# A minibinder meets a cupin domain

We start with a 67-residue helical minibinder that lies across strands and loops of its target, a cupin domain-containing protein.

Target sequence: MKITKNSLETTPGPSEWFTGAVYIDTIATPSEPSRLAAASVNFAPGARTAWHTHPLGQTIYVTQGLGLCQRRGGPVETIRPGDRVFFEPGEDHWHGAAPNRFMTHTAMQEADDSGSPVTWGEHVTDEEYNAAPAS

Starting design: SLEAFERALRREAPAPGGEEFAEWARRKVLAVLDDPDASPEERRRAKRLRGVLRRTVERFIRERRAQ

Modelled complex:
Amino acid sequence: MKITKNSLETTPGPSEWFTGAVYIDTIATPSEPSRLAAASVNFAPGARTAWHTHPLGQTIYVTQGLGLCQRRGGPVETIRPGDRVFFEPGEDHWHGAAPNRFMTHTAMQEADDSGSPVTWGEHVTDEEYNAAPAS
Amino acid sequence: SLEAFERALRREAPAPGGEEFAEWARRKVLAVLDDPDASPEERRRAKRLRGVLRRTVERFIRERRAQ
């Protein structure tokens, strides 16, 4: 059993894969036989991931604030604390905070046989981000 | 890093959505202050940042009252 206490440590999300300010606190790193990668991901208002896929899918669990997510070809959806989203294996998607709102979610995904849990694509443009949610 | 957290706090807490950020940041600061094993340096940083959080919240309240 290993307890990691909360602390002042956080890791800024790399600008290569995130737009805006994102703060990442690691929960789990793959360690054989486990392939689990998990983090608490904390988005400043308007911040978001790039478009990306997960070879074994991704589950996010919203714990604070107000979030947005979208699959490629779908509408922008609003997500709230307690909501759970499963992104299918190979499904291109993004997620982040709503305008003027902070958002925190846990992210959980499995590394594949090559040790990769994610494939990153292009940044989400302001135009894509500001698209009206489906009514 | 500790420096990344402090920079984030000073930038995000006074901005729109900053109350929710301050809630998240406060949990981290209080965890350090409640930890008997935290280093003296980390405890000093946490105390300083608690003061920053308090002043930021007070400024936000004043700005709302001033329209």

Every structure and outcome here is computed, and none has been checked by experiment. Target residues are always labelled as such; all others are the binder's.

On helix 1, F5 rests against target L8 and T10. On helix 2, F21 and W24 meet target Y23 and F102, while E20, K28 and D35 form salt bridges with target R101, D25 and K5, respectively. This design is our first running best, and only improvements carry forward.

## Round 1: E20->A + A31->Y + R45->K

Problem: Would dropping this variant mean missing a better binder?

Solution: No, predicted binding declines sharply, and no reliable pose emerges. Alanine cannot keep E20's salt bridge to target R101, and tyrosine may crowd target N6. R45 only grazes target L8, but the three effects cannot be separated.

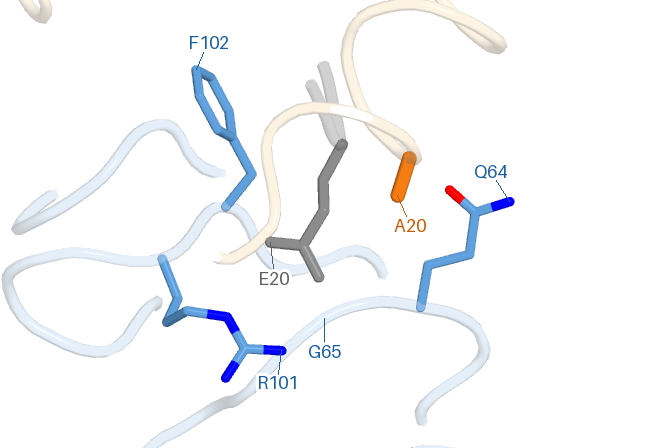
E20->A by target Q64, R101 and F102, with the old side chain gray, the new orange and target residues blue. Dashes in these pictures mark polar contacts in a single prediction; only those that persist from model to model count as bonds in the text.

## Round 2: F5->S + W24->Y

Problem: Is this better, worse or the same as the running best?

Solution: Far worse, the prediction says, with the placement uncertain. Serine lacks the ring that covers target L8 and T10, and tyrosine may not match tryptophan's reach across target Y23, N42 and F102.

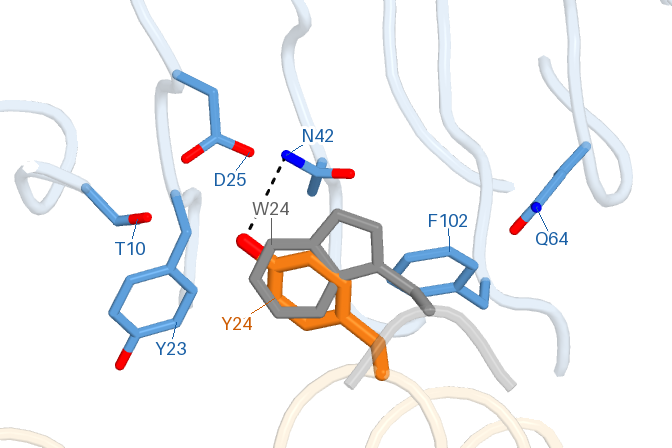
W24->Y by target Y23, N42 and F102.

## Round 3: E20->V + V29->G

Problem: Does this pair undermine what the running best does well?

Solution: Yes, modelled binding suffers badly, and docking is unresolved. Valine has no charge to offer target R101. V29 hardly reaches target L8, but glycine there could loosen helix 2.

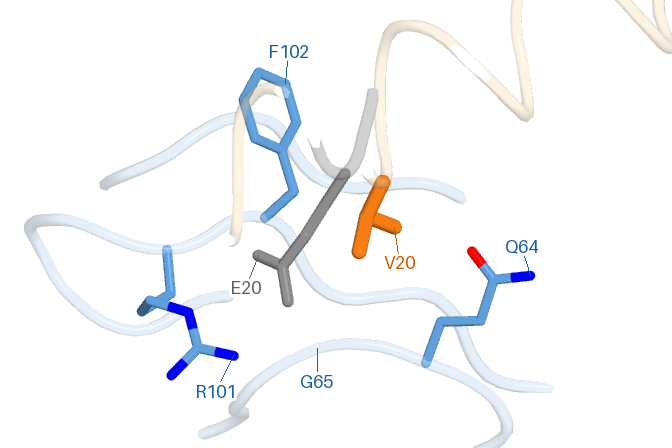
E20->V by target Q64, R101 and F102.

## Round 4: K28->L + A31->I

Problem: How should this variant rank against the running best?

Solution: Far below in predicted binding, with no trustworthy pose. K28 pairs with target D25 and hydrogen-bonds to target N6, S7 and E9, a network leucine's side chain cannot support. Isoleucine also adds bulk near target N6.

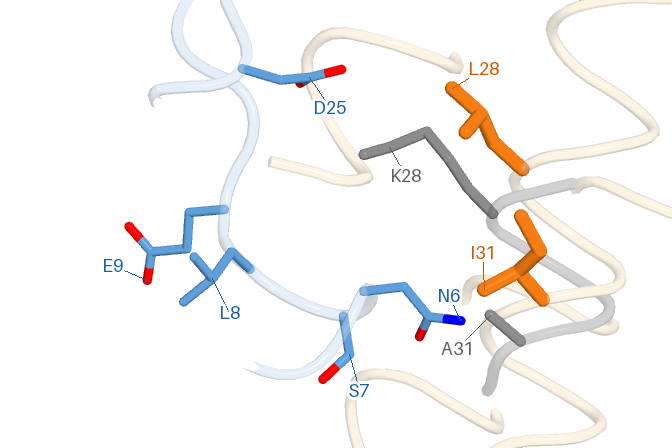
K28->L + A31->I by target N6, S7 and D25.

## Round 5: F5->N + K28->S

Problem: Suppose these were present. Would the binder be poorer?

Solution: Yes, much poorer by prediction, and its position is unclear. Serine is probably too short to replace lysine at target D25, while asparagine puts a polar group against nonpolar target L8.

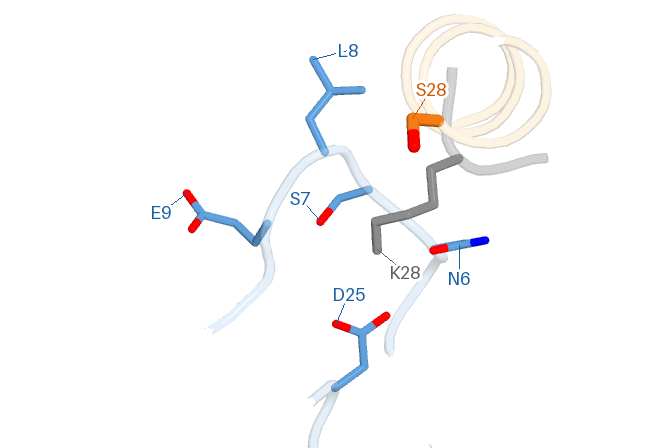
K28->S, overlaid on the earlier pose, by target N6, E9 and D25.

## Round 6: S1->K + L2->K + P16->Y

Problem: I'm tempted to drop this one. Would we miss a better binder?

Solution: No, expected binding declines. The binder shifts, losing S1's backbone hydrogen bond to target T10 and L2's packing against target L8 and E9. None of the new residues finds a lasting partner.

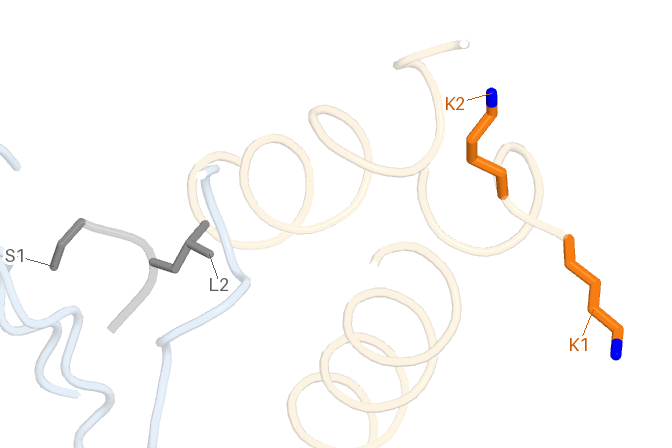
S1->K + L2->K, with the old binder overlaid on the new pose and no target residue close enough to draw.

## Round 7: A4->R + F5->L + A8->D

Problem: Better, worse or the same?

Solution: Better in predicted binding, so this becomes the running best. Position 5 leaves target L8 and T10 for target Y23, which now hydrogen-bonds with D8 and the backbones of R4 and L5. Gathering helix 1 around that tyrosine plausibly outweighs the contacts lost at S1 and L2, though no single substitution can claim the credit.

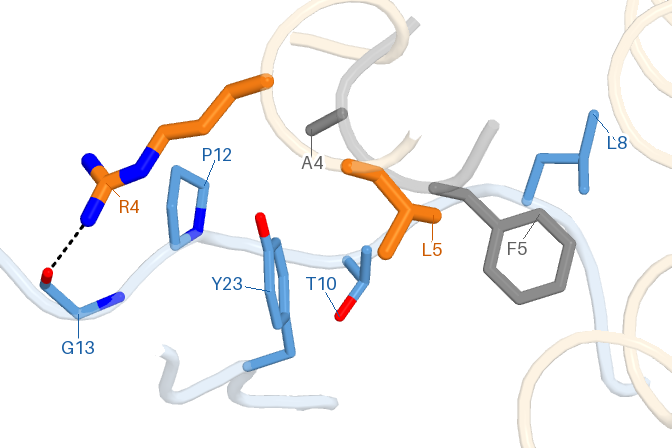
F5->L + A4->R by target L8, T10, P12 and Y23.

## Round 8: P16->S + W24->I

Problem: Do these substitutions undermine the running best?

Solution: Yes, severely, and the prediction settles on no pose. P16 leans on target N100, while W24 spans target Y23 and F102 and hydrogen-bonds to target N42. Isoleucine offers neither that broad face nor the ring's hydrogen-bond donor.

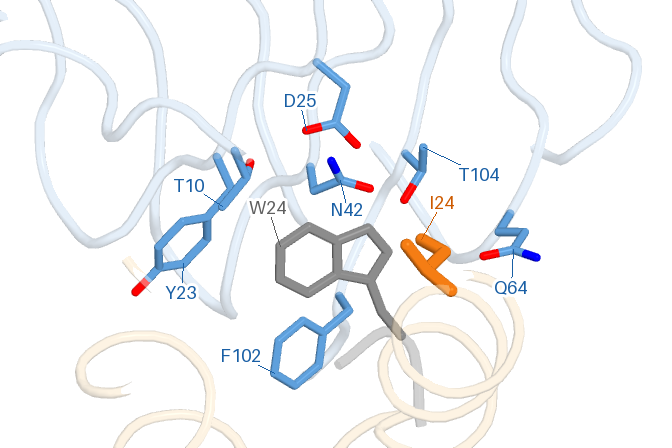
W24->I by target Y23, N42 and F102.

## Round 9: R4->L + E20->D + R45->I

Problem: Where does this variant rank?

Solution: Far below the running best in computed binding, without a dependable pose. Aspartate keeps the charge but may fall short of target R101. Replacing R4 beside target P12, or R45 on helix 3, could also contribute.

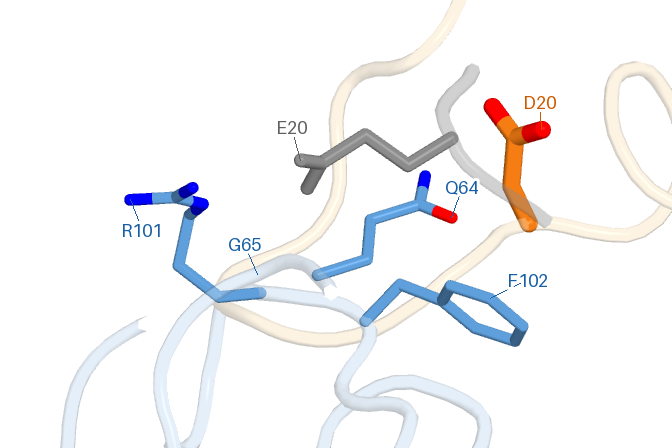
E20->D, overlaid on the earlier pose, by target R101 and F102.

## Round 10: L2->T + E12->I

Problem: Suppose we make this pair. Is the binder poorer?

Solution: No, it is predicted to be better, and both substitutions carry forward. T2 merely brushes target L8, where L2 has no stable contact. I12 touches target A44 just as glutamate does, but a nonpolar side chain may suit that methyl group better.

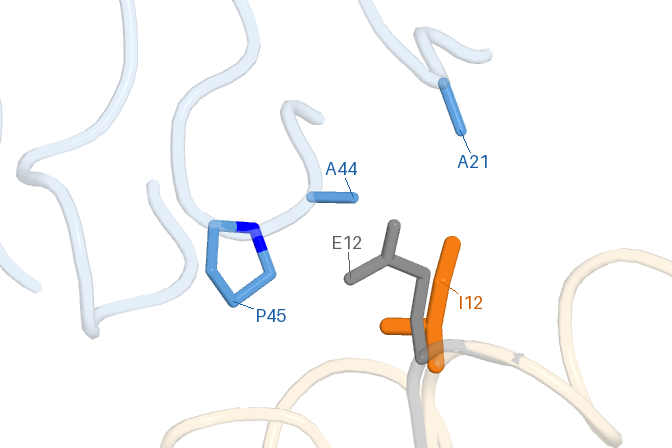
E12->I by target A21, A44 and P45.

## Round 11: D8->Y + P16->F

Problem: Would discarding this variant cost us a better binder?

Solution: No, modelled binding falls steeply. Y8 reaches target A21, A44 and F102, yet the hydrogen bonds from positions 8 and 5 to target Y23 disappear. F16 only skims target N100, where proline packs. Added packing apparently cannot repay these losses.

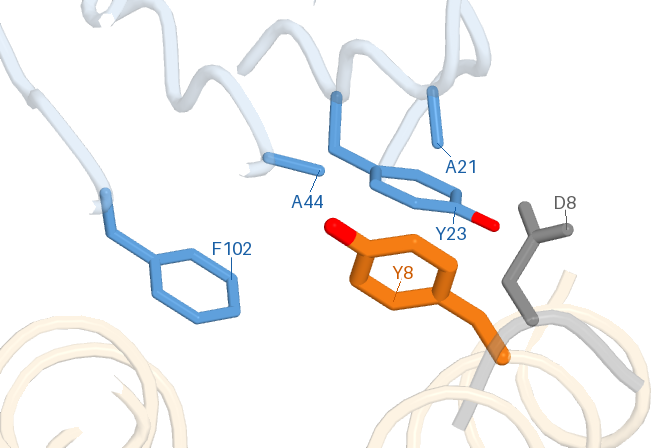
D8->Y by target A21, Y23, A44 and F102.

## Round 12: A15->L + T56->I + F60->L

Problem: Is this better, worse or level with the running best?

Solution: Better by prediction, and it becomes the running best. None of these positions holds a steady target contact before or after, so the contacts do not explain the gain. Altered packing within the binder is one possibility.

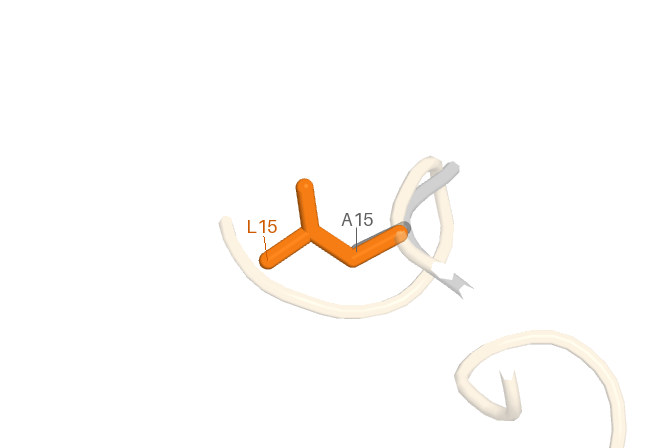
A15->L, with no target residue close enough to draw.

## Round 13: E20->Y + A31->Q

Problem: Does this pair undercut the running best?

Solution: Yes, predicted binding weakens. Y20 still lies against target F102 but loses the hydrogen bond to its backbone and the salt bridge to target R101. Q31 adds a hydrogen bond to target N6, seemingly too little compensation.

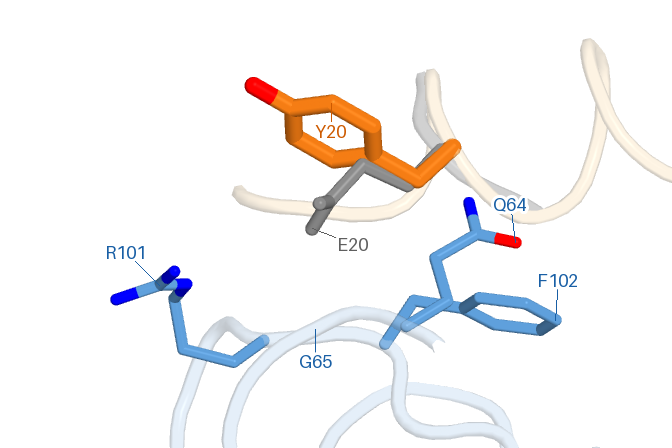
E20->Y by target R101 and F102.

## Round 14: D8->W + G17->W

Problem: How should we rank these two tryptophans?

Solution: Far below the running best in expected binding. W17 reaches target P45 and W8 reaches target A44, but positions 8 and 5 again lose their hydrogen bonds to target Y23. I12 also leaves target A44, suggesting that a large ring displaces its neighbors.

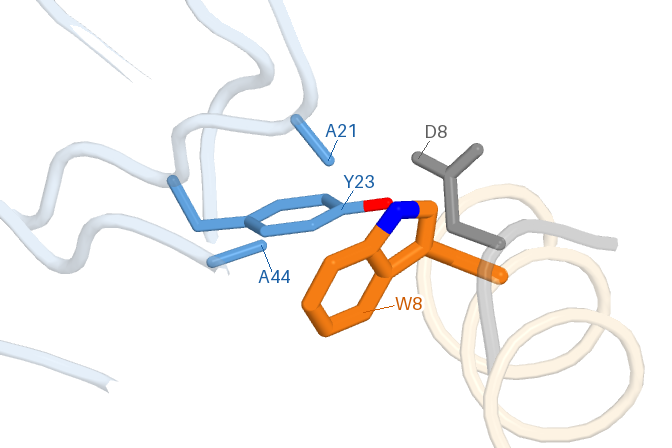
D8->W by target A21, Y23 and A44.

## Round 15: D8->V + W24->Q + D35->Y

Problem: With these present, would the binder be poorer?

Solution: Yes, far poorer as modelled, and the pose moves. Q24 bonds to target Q64, giving up tryptophan's seat on target Y23, N42 and F102. V8 loses the hydrogen bond to target Y23, and Y35 trades the salt bridge with target K5 for simple packing.

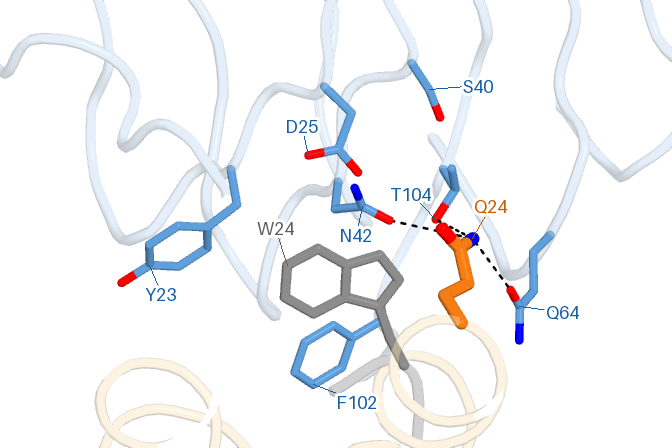
W24->Q by target Y23, N42, Q64 and F102.

## Round 16: R4->A + L5->F + D8->A

Problem: If we drop this return to three starting residues, do we miss a better binder?

Solution: No, computed binding declines. F5 returns to target L8, and all three positions lose their hydrogen bonds to target Y23. This supports our reading of round 7, although it again tests the trio together.

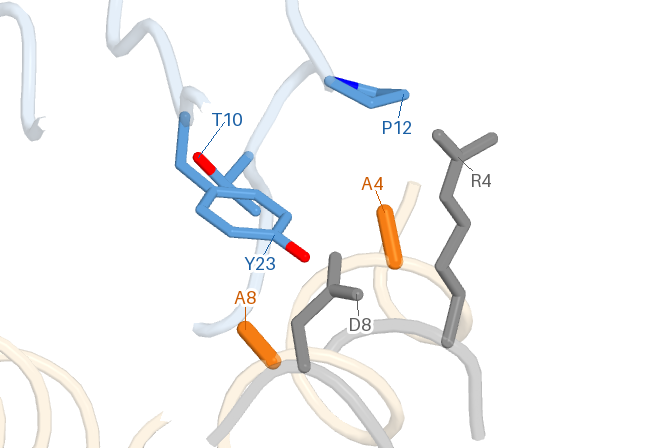
R4->A + D8->A, with the old binder overlaid on the new pose, by target T10, P12 and Y23.

## Round 17: T2->W + R4->W

Problem: Can you tell whether this is better, worse or the same?

Solution: Much worse in predicted binding. W2 finds no stable partner. W4 spreads over target T10, P12 and Y23, but the backbone hydrogen bonds from positions 4 and 5 to that tyrosine vanish, perhaps because the ring nudges helix 1 aside.

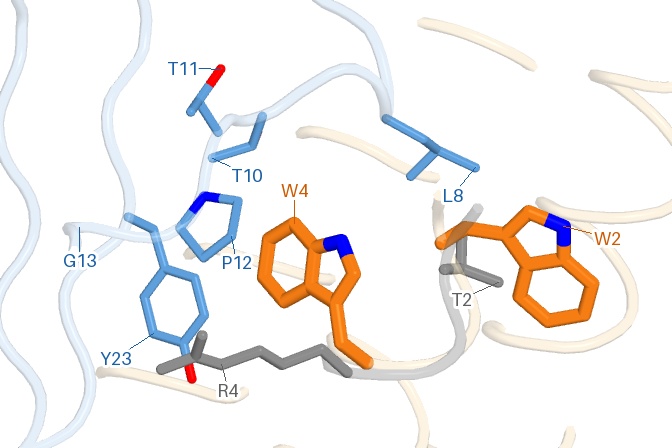
R4->W + T2->W by target L8, T10, P12 and Y23.

## Round 18: L5->F + K28->R + E42->L

Problem: Does this set undermine what we already have?

Solution: Yes, modelled binding drops heavily. R28 keeps the salt bridge to target D25, and L42 gains packing against target S7 and L8. However, positions 4 and 5 lose their backbone bonds to target Y23, which may matter more.

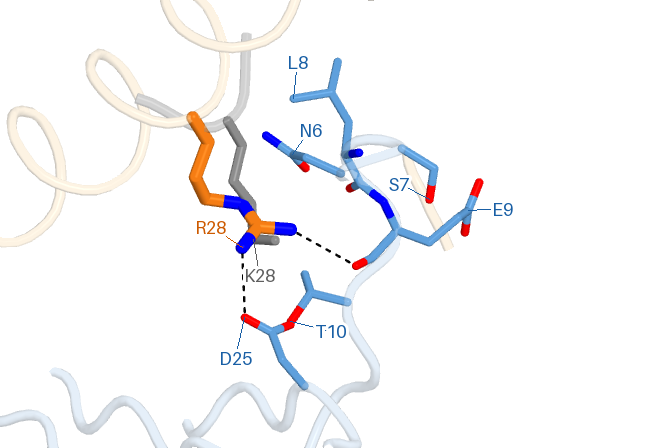
K28->R by target N6, L8, E9 and D25.

## Round 19: R4->V + D8->L

Problem: Where does this pair stand against the running best?

Solution: Far below in predicted binding, with no convincing pose. Leucine cannot supply aspartate's hydrogen bond to target Y23, and branched valine may fit poorly in the helix beside target P12.

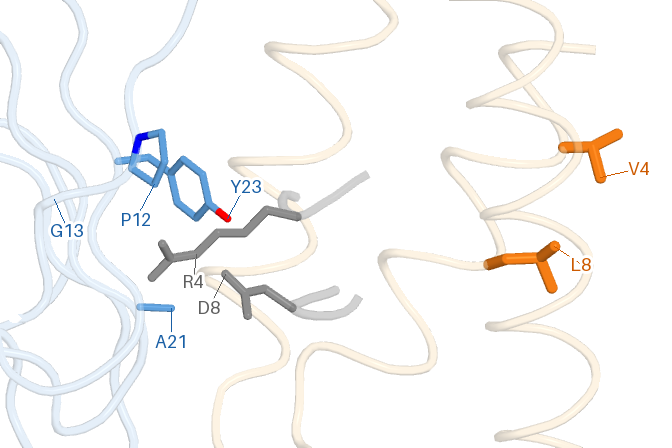
R4->V + D8->L, overlaid on the earlier pose, by target P12, A21 and Y23.

## What this target wants

The overall best comes from round 12 and is predicted to bind far better than the start. It carries L2->T + A4->R + F5->L + A8->D + E12->I + A15->L + T56->I + F60->L.

Final design: STERLERDLRRIAPLPGGEEFAEWARRKVLAVLDDPDASPEERRRAKRLRGVLRRIVERLIRERRAQ

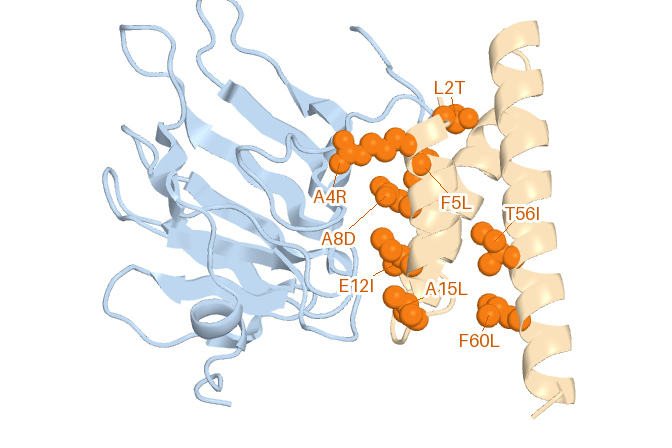
The final complex, with the target pale blue, the binder pale orange and side chains that differ from the start as orange spheres.

The predictions favor an interface built around target Y23. Helix 1 hydrogen-bonds to it through the backbones of R4 and L5 and a small polar side chain, D8, while nonpolar I12 covers target A44. Helix 2 lays the aromatic F21 and W24 against target Y23 and F102, with tryptophan also bonding to target N42.

Around that center, they favor complementary charges: glutamate at 20 for target R101, lysine at 28 for target D25 and the nearby loop, and, on thinner evidence, aspartate at 35 for target K5.

They disfavor large rings at 4 or 8, smaller replacements for W24, and changes to E20 or K28, even those that keep the charge. Because every round combines substitutions, these preferences remain inferences, but extra packing repeatedly fares poorly when the hydrogen bonds to target Y23 are lost.